# Designing a minibinder for phosphoribosyl-AMP cyclohydrolase

The target, a bacterial phosphoribosyl-AMP cyclohydrolase: MKEKTYIEADGREGTPVGIEDLKFDDRGLIPAIVQDADTKQVLTLAYMNAESLRRTLAIGQTVFWSRSRQEYWHKGETSGNFQHVTRIIADCDRDALVVLVHPDGPACHLGTVSCFNYPVREEETK

The starting binder, 74 residues long: MSELEKLAEQIKFRISILELTFENMQKRLESMKKQPENYDKYEKNYNQQSEIFEKHYKKLIEDIEKFIEKLKEQ

This is the structural model for those sequences.
């Protein structure tokens, strides 16, 4: 059965891709930008390998690969703040993902909604 | 890859999902005891994992029936 295409003449979303079409890096990882499906706020940046992405799709909740711990982690298992996936979108090069979610609570381990709270200071110009 | 091989890989995948969701259910039960302040969040997630388990279990049975049927076509 052929999947619906999102490629429209006006440049809307492209044809859906399978996991096999994604470009994982030399460590087998792909970066995943986690974004709130309603507010569109960027919540975190995490990493997935092919297996964690398969788990994510199968249970409808984010499962990441921890680079530091070298293990899978189901977001929310320690905090109760699970992330319910609504869409996963690959970029034009298929080497990065946006994962749209409905979060059960703050996405950051520091208790904030997002981890991205620290503006980089502009250089002064003369 | 043959149709039987594709069915076998799909069956292996469904088994892995059953194992994952069952393990998650056990972890949620432990979390309910260890973090009673988050009890409702863990209970809701337990029920979600249980629903996913049941869905894949039903599909696993279907895939096994297809596999057996294809073997009979030998």
């Amino acid at each position: 059965m052929k999947e619906k295409t999102y490629i429209e003449a006006d440049g809307r979303e492209g044809t859906p891709v399978g996991i096999e079409d994604l470009k994982f890096d030399d460590r087998g990882l792909i970066p995943a930008i986690v974004q709130d499906a309603d507010t569109k706020q960027v919540l975190t940046l995490a990493y997935m390998n092919a297996e964690s992405l398969r788990r994510t799709l199968a249970i409808g909740q984010t499962v990441f690969w921890s680079r530091s711990r070298q293990e899978y982690w189901h977001k929310g298992e320690t905090s109760g703040n699970f992330q319910h996936v609504t869409r996963i979108i690959a970029d034009c090069d298929r080497d990065a993902l946006v994962v749209l979610v409905h979060p059960d609570g703050p996405a950051c381990h520091l208790g904030t909604v997002s981890c991205f709270n620290y503006p980089v200071r502009e250089e002064e110009t003369k | 890859m043959s149709e039987l091989e594709k069915l076998a890989e799909q069956i292996k995948f469904r088994i892995s999902i059953l194992e994952l969701t069952f393990e998650n259910m056990q972890k949620r039960l432990e979390s309910m005891k260890k973090q009673p302040e988050n009890y409702d969040k863990y209970e809701k997630n337990y029920n979600q994992q249980s629903e996913i388990f049941e869905k894949h279990y039903k599909k696993l049975i279907e895939d096994i029936e297809k596999f057996i049927e294809k073997l009979k076509e030998q």

The site spans a target helix carrying Arg55, Ala58 and Ile59, the nearby Gln61, and a loop running from Glu77 to Phe82. The binder meets it with two helices. Replacements are always in the binder, and the partners they touch belong to the target. Each variant is compared with the best so far, called the working design. All structures and outcomes here are computed predictions, untested by experiment.

## Helix 2 and the target's loops

We begin with Gln35 to Ile, Lys41 to His and Asn45 to Val. The original residues hydrogen-bond to the Thr78 backbone, Asn81 and Gln61, respectively. Against the working design, predicted binding is far weaker. The variant has no reliable placement on the target, perhaps because Ile and Val cannot make side-chain hydrogen bonds.

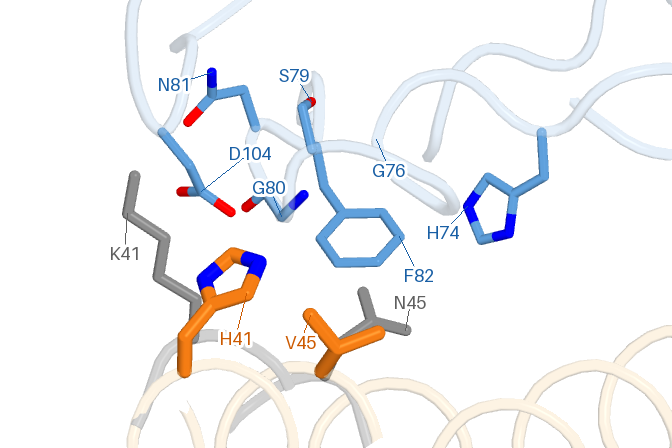
Asn45 to Val and Lys41 to His near Gly80, Asn81 and Phe82, with old side chains gray, new ones orange and target residues blue. Each close-up shows one of several predicted models, with close polar atoms joined by dashes; a bond that most other predictions lack is treated as absent in the text.

Next come Leu20 to Ile, Lys41 to Met and Tyr42 to Arg. Leu20 rests against Arg55 and Ile59, Lys41 bonds to Asn81, and Tyr42 hydrogen-bonds to the backbone of Glu77, Thr78 and Gly80. Checked computationally, this looks like a major downgrade. No dependable pose emerges, and the damage cannot be assigned to any one replacement.

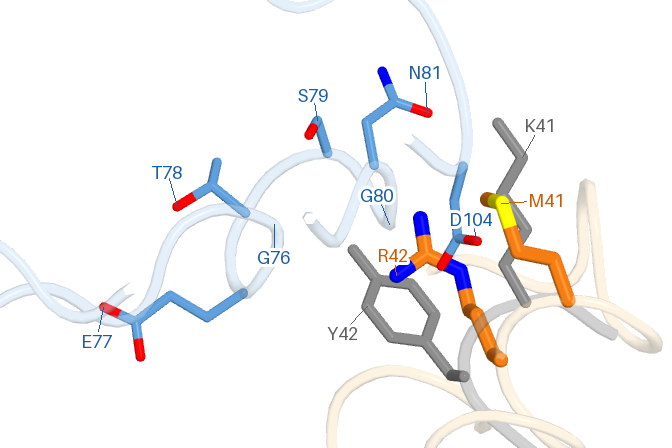
Tyr42 to Arg and Lys41 to Met beside the target loop from Gly76 to Asn81.

Asn45 to Ala and Gln48 to Arg alter two hydrogen-bond partners of Gln61, the first of which also touches Phe82. Introduced together, they produce a large predicted loss in binding. The binder's position becomes uncertain, possibly because Ala lacks the amide and reach of Asn.

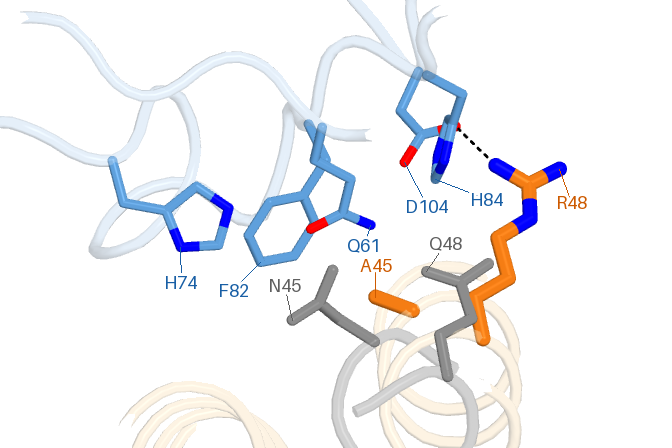
Asn45 to Ala and Gln48 to Arg near target Gln61, Phe82 and His84.

## Helix 1 and the target's helix

Gln10 to Glu changes a residue with no steady partner, while Leu20 to Met changes the one against Arg55 and Ile59. Modelled with the target, this variant is seemingly a stronger binder, and it becomes the working design. Glu10 forms a salt bridge with Arg54, and Met20 keeps the old partners while reaching Val63 and His74. The pose shifts, bringing binder Phe13 against Glu51 and Arg55 but separating binder Lys27 from Glu77. Both the charge pairing and methionine's long, flexible chain plausibly help.

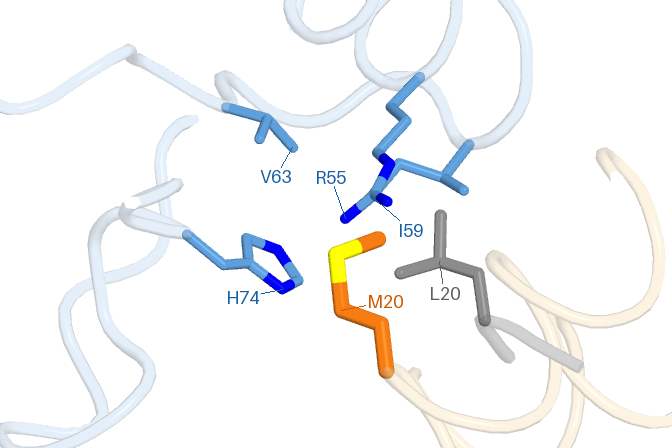
Leu20 to Met among target Arg55, Ile59, Val63 and His74.

Ser16 to Asp and Lys27 to Arg follow. Ser16 only grazes Glu51 and Arg55, and Lys27 now just brushes Glu77. Compared with the working design, the variant's predicted binding is better, so both are kept. Asp16 makes a salt bridge with Arg55, and Arg27 makes one with Glu77. These attractions apparently outweigh the closeness of Asp16 to the like-charged Glu51.

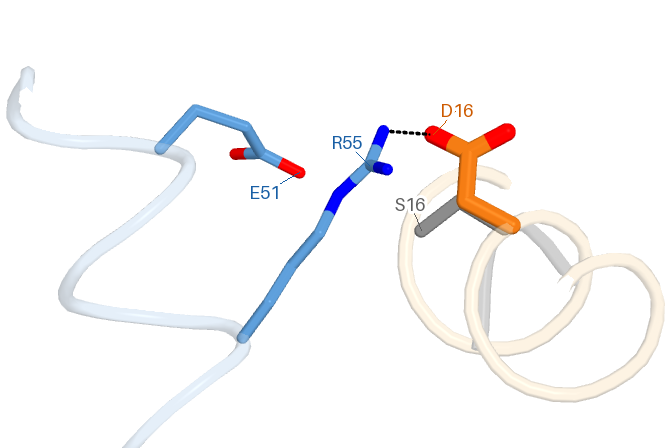
Ser16 to Asp beside target Glu51 and Arg55.

## Across both binder helices

Now take Glu9 to Lys and Tyr42 to Phe. Glu9 has no regular partner, and in the current pose Tyr42 only skims Ser79. Predicted recognition of the target is poorer in this variant. Lys9 finds no partner either, and Phe42 lies against Gly80 and Phe82. The binder's Glu10 and Phe13 lose contacts with the target helix, which may outweigh the new packing.

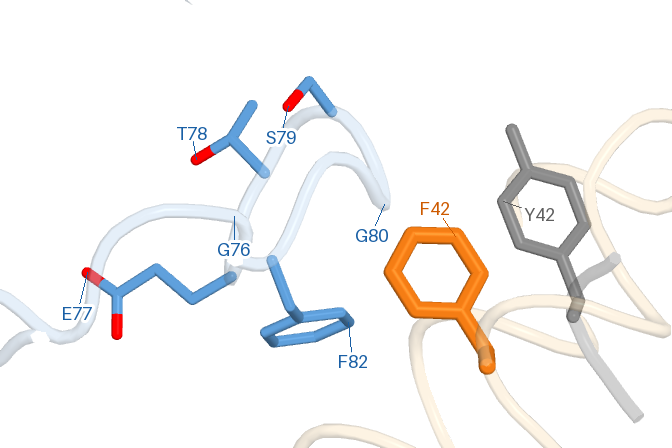
Tyr42 to Phe near target Ser79, Gly80 and Phe82.

The next pair is Asn24 to Glu and His56 to Asn. Asn24 hydrogen-bonds to His74 and touches Glu77 and Phe82, while His56 lies on Ala58 and bonds to its backbone. In predicted binding, the working design has a wide advantage. The variant gives no trustworthy pose. An acid beside Glu77 may be repelled, and the smaller Asn56 may fall short of Ala58.

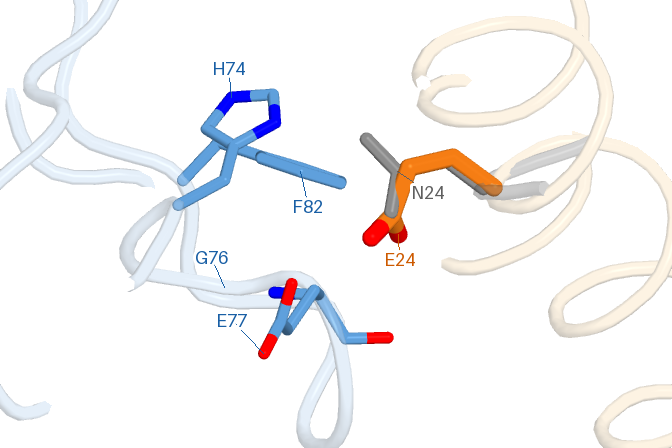
Asn24 to Glu near target His74, Glu77 and Phe82.

Phe13 to Leu is paired with Gln48 to Glu. Phe13 covers Glu51, Arg54, Arg55 and Ala58, whereas Gln48 now only brushes Gln61, His84 and Asp104. The computation suggests a steep downgrade. Glu48 hydrogen-bonds to Gln61, but Leu13 hardly reaches Arg54, the pose moves, and binder Glu10 and Asp16 lose their salt bridges. The broad ring may hold helix 1 where those charges can pair.

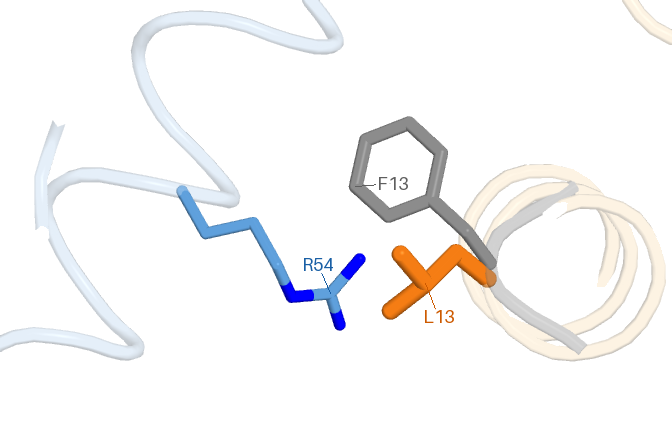
Phe13 to Leu beside target Arg54.

Phe13 to Gln and Gln48 to Leu revisit the same ring on the target helix and the same glancing contact near His84. They produce a large loss in predicted binding. No credible pose is found. A flexible, polar Gln is probably a poor substitute for the ring, though Leu48 may contribute.

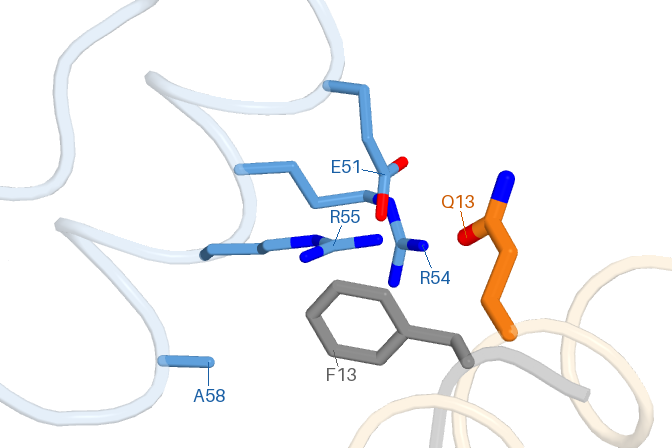
Phe13 to Gln among target Glu51, Arg54, Arg55 and Ala58.

Asn24 to Ser, Arg27 to Lys and Gln49 to Phe arrive together. Asn24 bonds to His74, Arg27 pairs with Glu77, and Gln49 bonds to Gln61 while touching Phe82. In the modelled complex, the variant appears to bind more weakly. Ser24 hydrogen-bonds to Glu77, Lys27 keeps the salt bridge, and Phe49 contacts Gln61, His74 and Phe82. The added packing may not repay the hydrogen bonds lost at Gln61 and, elsewhere, at Thr78 and Asn81.

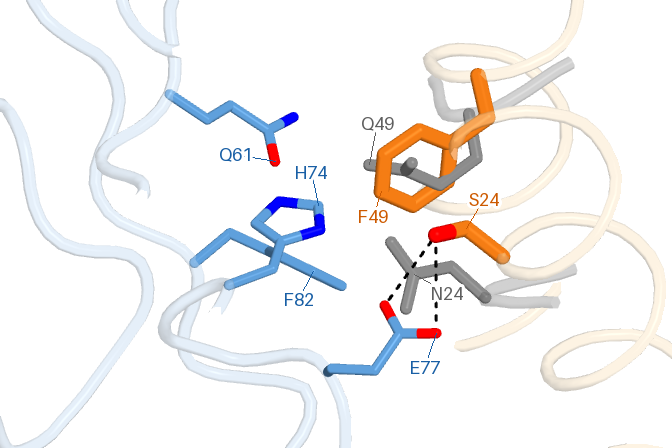
Gln49 to Phe and Asn24 to Ser among target Gln61, His74, Glu77 and Phe82.

Ile17 to Val and Met20 to Leu shorten two hydrophobic side chains. Ile17 touches Arg55 and Ile59, and Met20 touches Ile59, Val63 and His74. Set against the working design, the variant is predicted to bind less well. In a shifted pose, Val17 meets Ala58, Leu20 meets only Arg55, and the binder's Glu10 loses Arg54. The longer side chains probably fill this patch better.

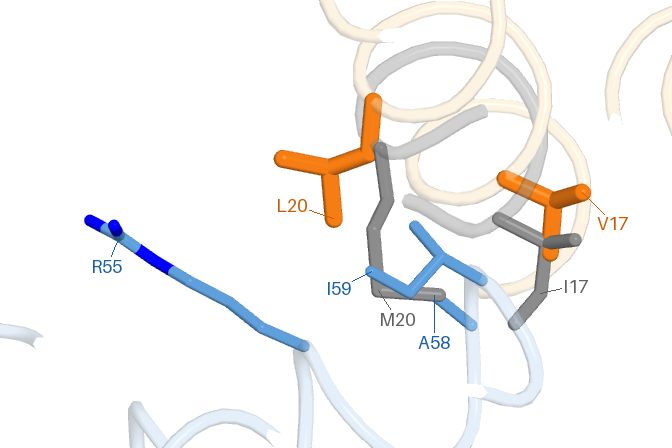
Met20 to Leu and Ile17 to Val near target Arg55, Ala58 and Ile59.

## Around the target's Glu77, Phe82 and His84

Consider Glu23 to Lys, Asn24 to Ala and Gln48 to Arg. Glu23 has no steady partner, Asn24 sits among His74, Glu77 and Phe82, and Gln48 makes only its glancing contacts. Predicted recognition is better, and all three enter the working design. Lys23 forms a salt bridge with Glu77, Ala24 rests on Phe82, and Arg48 lies against His84 and hydrogen-bonds to it. Swapping an acid for a base near Glu77 likely helps. Arg48 also appeared in the earlier loss with Ala45, which suggests that losing Asn45, or the different pose, mattered there.

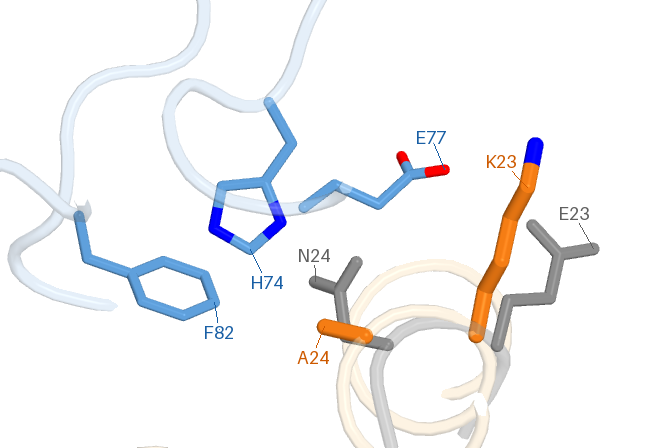
Asn24 to Ala and Glu23 to Lys near target His74, Glu77 and Phe82.

Phe13 to Tyr adds a hydroxyl to the ring on the target helix. With it, Arg28 to His changes a residue that hydrogen-bonds to the backbone of Glu77 and Thr78. The predicted advantage goes heavily to the working design. The pose shifts and Tyr13 retains only Arg54, while His28 touches Phe82 and bonds to His84 and Asp104. These new contacts apparently cannot replace the hold on the helix and loop.

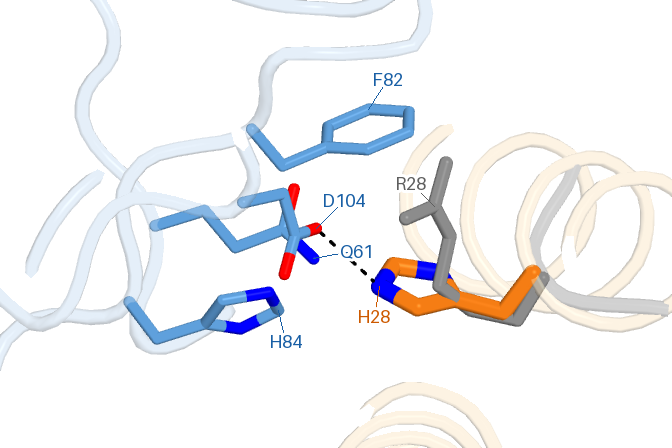
Arg28 to His near target Phe82, His84 and Asp104.

Arg28 to Glu and Gln49 to Asp put acids in place of the residues bonded to the loop backbone and to Gln61. By computation, this looks like a severe downgrade. Asp49 still bonds to Gln61, but Glu28 only skims Gln61, Phe82 and His84, and binder Arg27 loses its salt bridge with Glu77. Unlike Arg, a carboxylate cannot donate hydrogen bonds to backbone carbonyls, which may explain the loss.

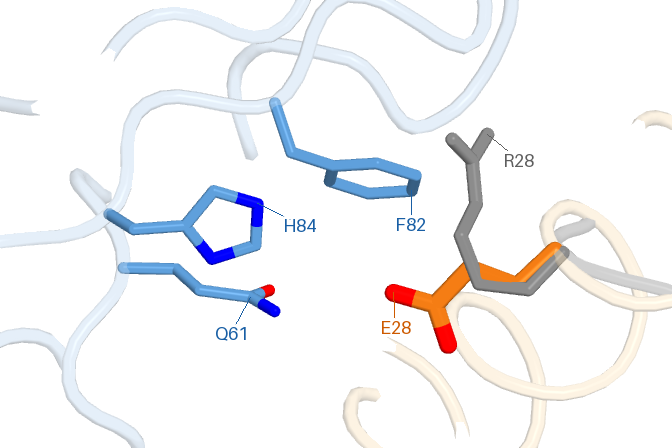
Arg28 to Glu near target Gln61, Phe82 and His84.

Ala24 to Glu and Gln49 to Trp enlarge two residues that touch Phe82, the latter also bonded to Gln61. Together they cause a large drop in predicted binding. The variant has no convincing placement. Repulsion from Glu77 would fit both variants carrying Glu24, and the bulky Trp may also crowd the interface.

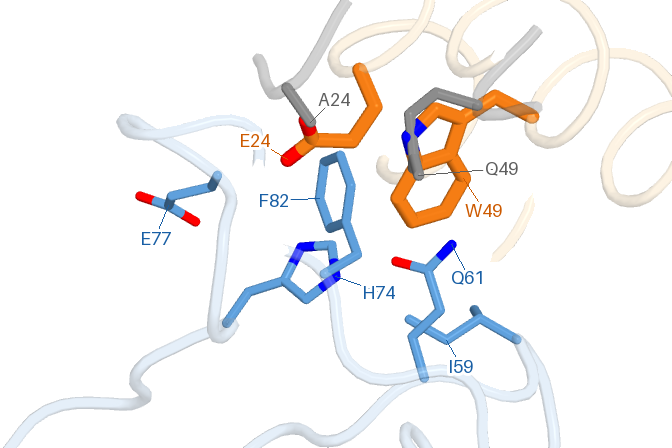
Gln49 to Trp and Ala24 to Glu among target Gln61, His74, Glu77 and Phe82.

Asn45 to Val comes with Ile52 to Ala. Asn45 now bonds to the Gly80 backbone and touches Phe82, while Ile52 rests on Ile59. Measured against the working design only in the model, binding is judged far worse. The pose is again unreliable. Val cannot supply the side-chain hydrogen bond, and Ala probably leaves a gap beside Ile59.

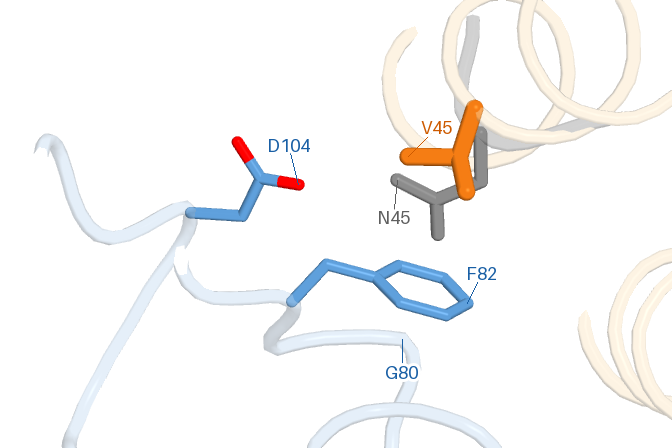
Asn45 to Val near target Gly80, Phe82 and Asp104.

## What the target wants

The best design carries Glu10, Asp16, Met20, Lys23, Ala24, Arg27 and Arg48. It is predicted to bind far better than the start, with a confidently modelled interface.

Its sequence: MSELEKLAEEIKFRIDILEMTFKAMQRRLESMKKQPENYDKYEKNYNRQSEIFEKHYKKLIEDIEKFIEKLKEQ

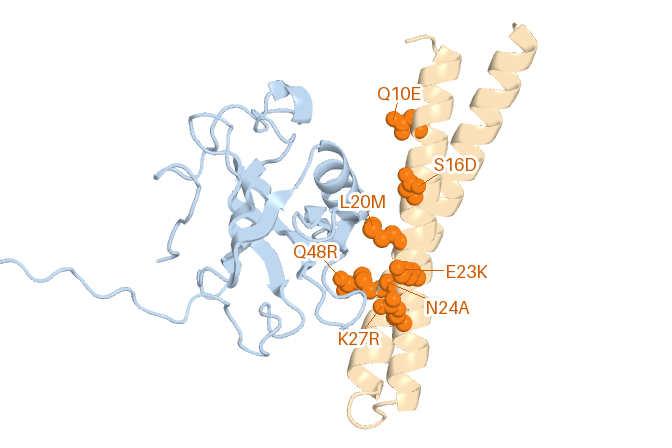
The final complex, with the target pale blue, the binder pale orange and the side chains that differ from the start as orange spheres.

Because the replacements came in groups, preferences at single positions remain inferences. Along the target helix and the adjoining Val63 and His74, the predictions favor a hydrophobic stripe of binder Phe13, Ile17 and Met20, supported by Ile52 and His56. They also favor complementary charges: acids at binder positions 10 and 16 for the target's Arg54 and Arg55, and bases at 23 and 27 for its Glu77.

The target's loops and the neighboring His84 appear to want hydrogen-bond partners, supplied by the binder's Arg28, Lys41, Asn45, Arg48 and Gln49, with a small Ala24 against the target's Phe82. The predictions argue against acids at binder positions 24 and 28, bulky aromatics at 49, nonpolar residues at 45, shorter side chains at 17, 20 and 52, and exchanging Phe13, even for Tyr.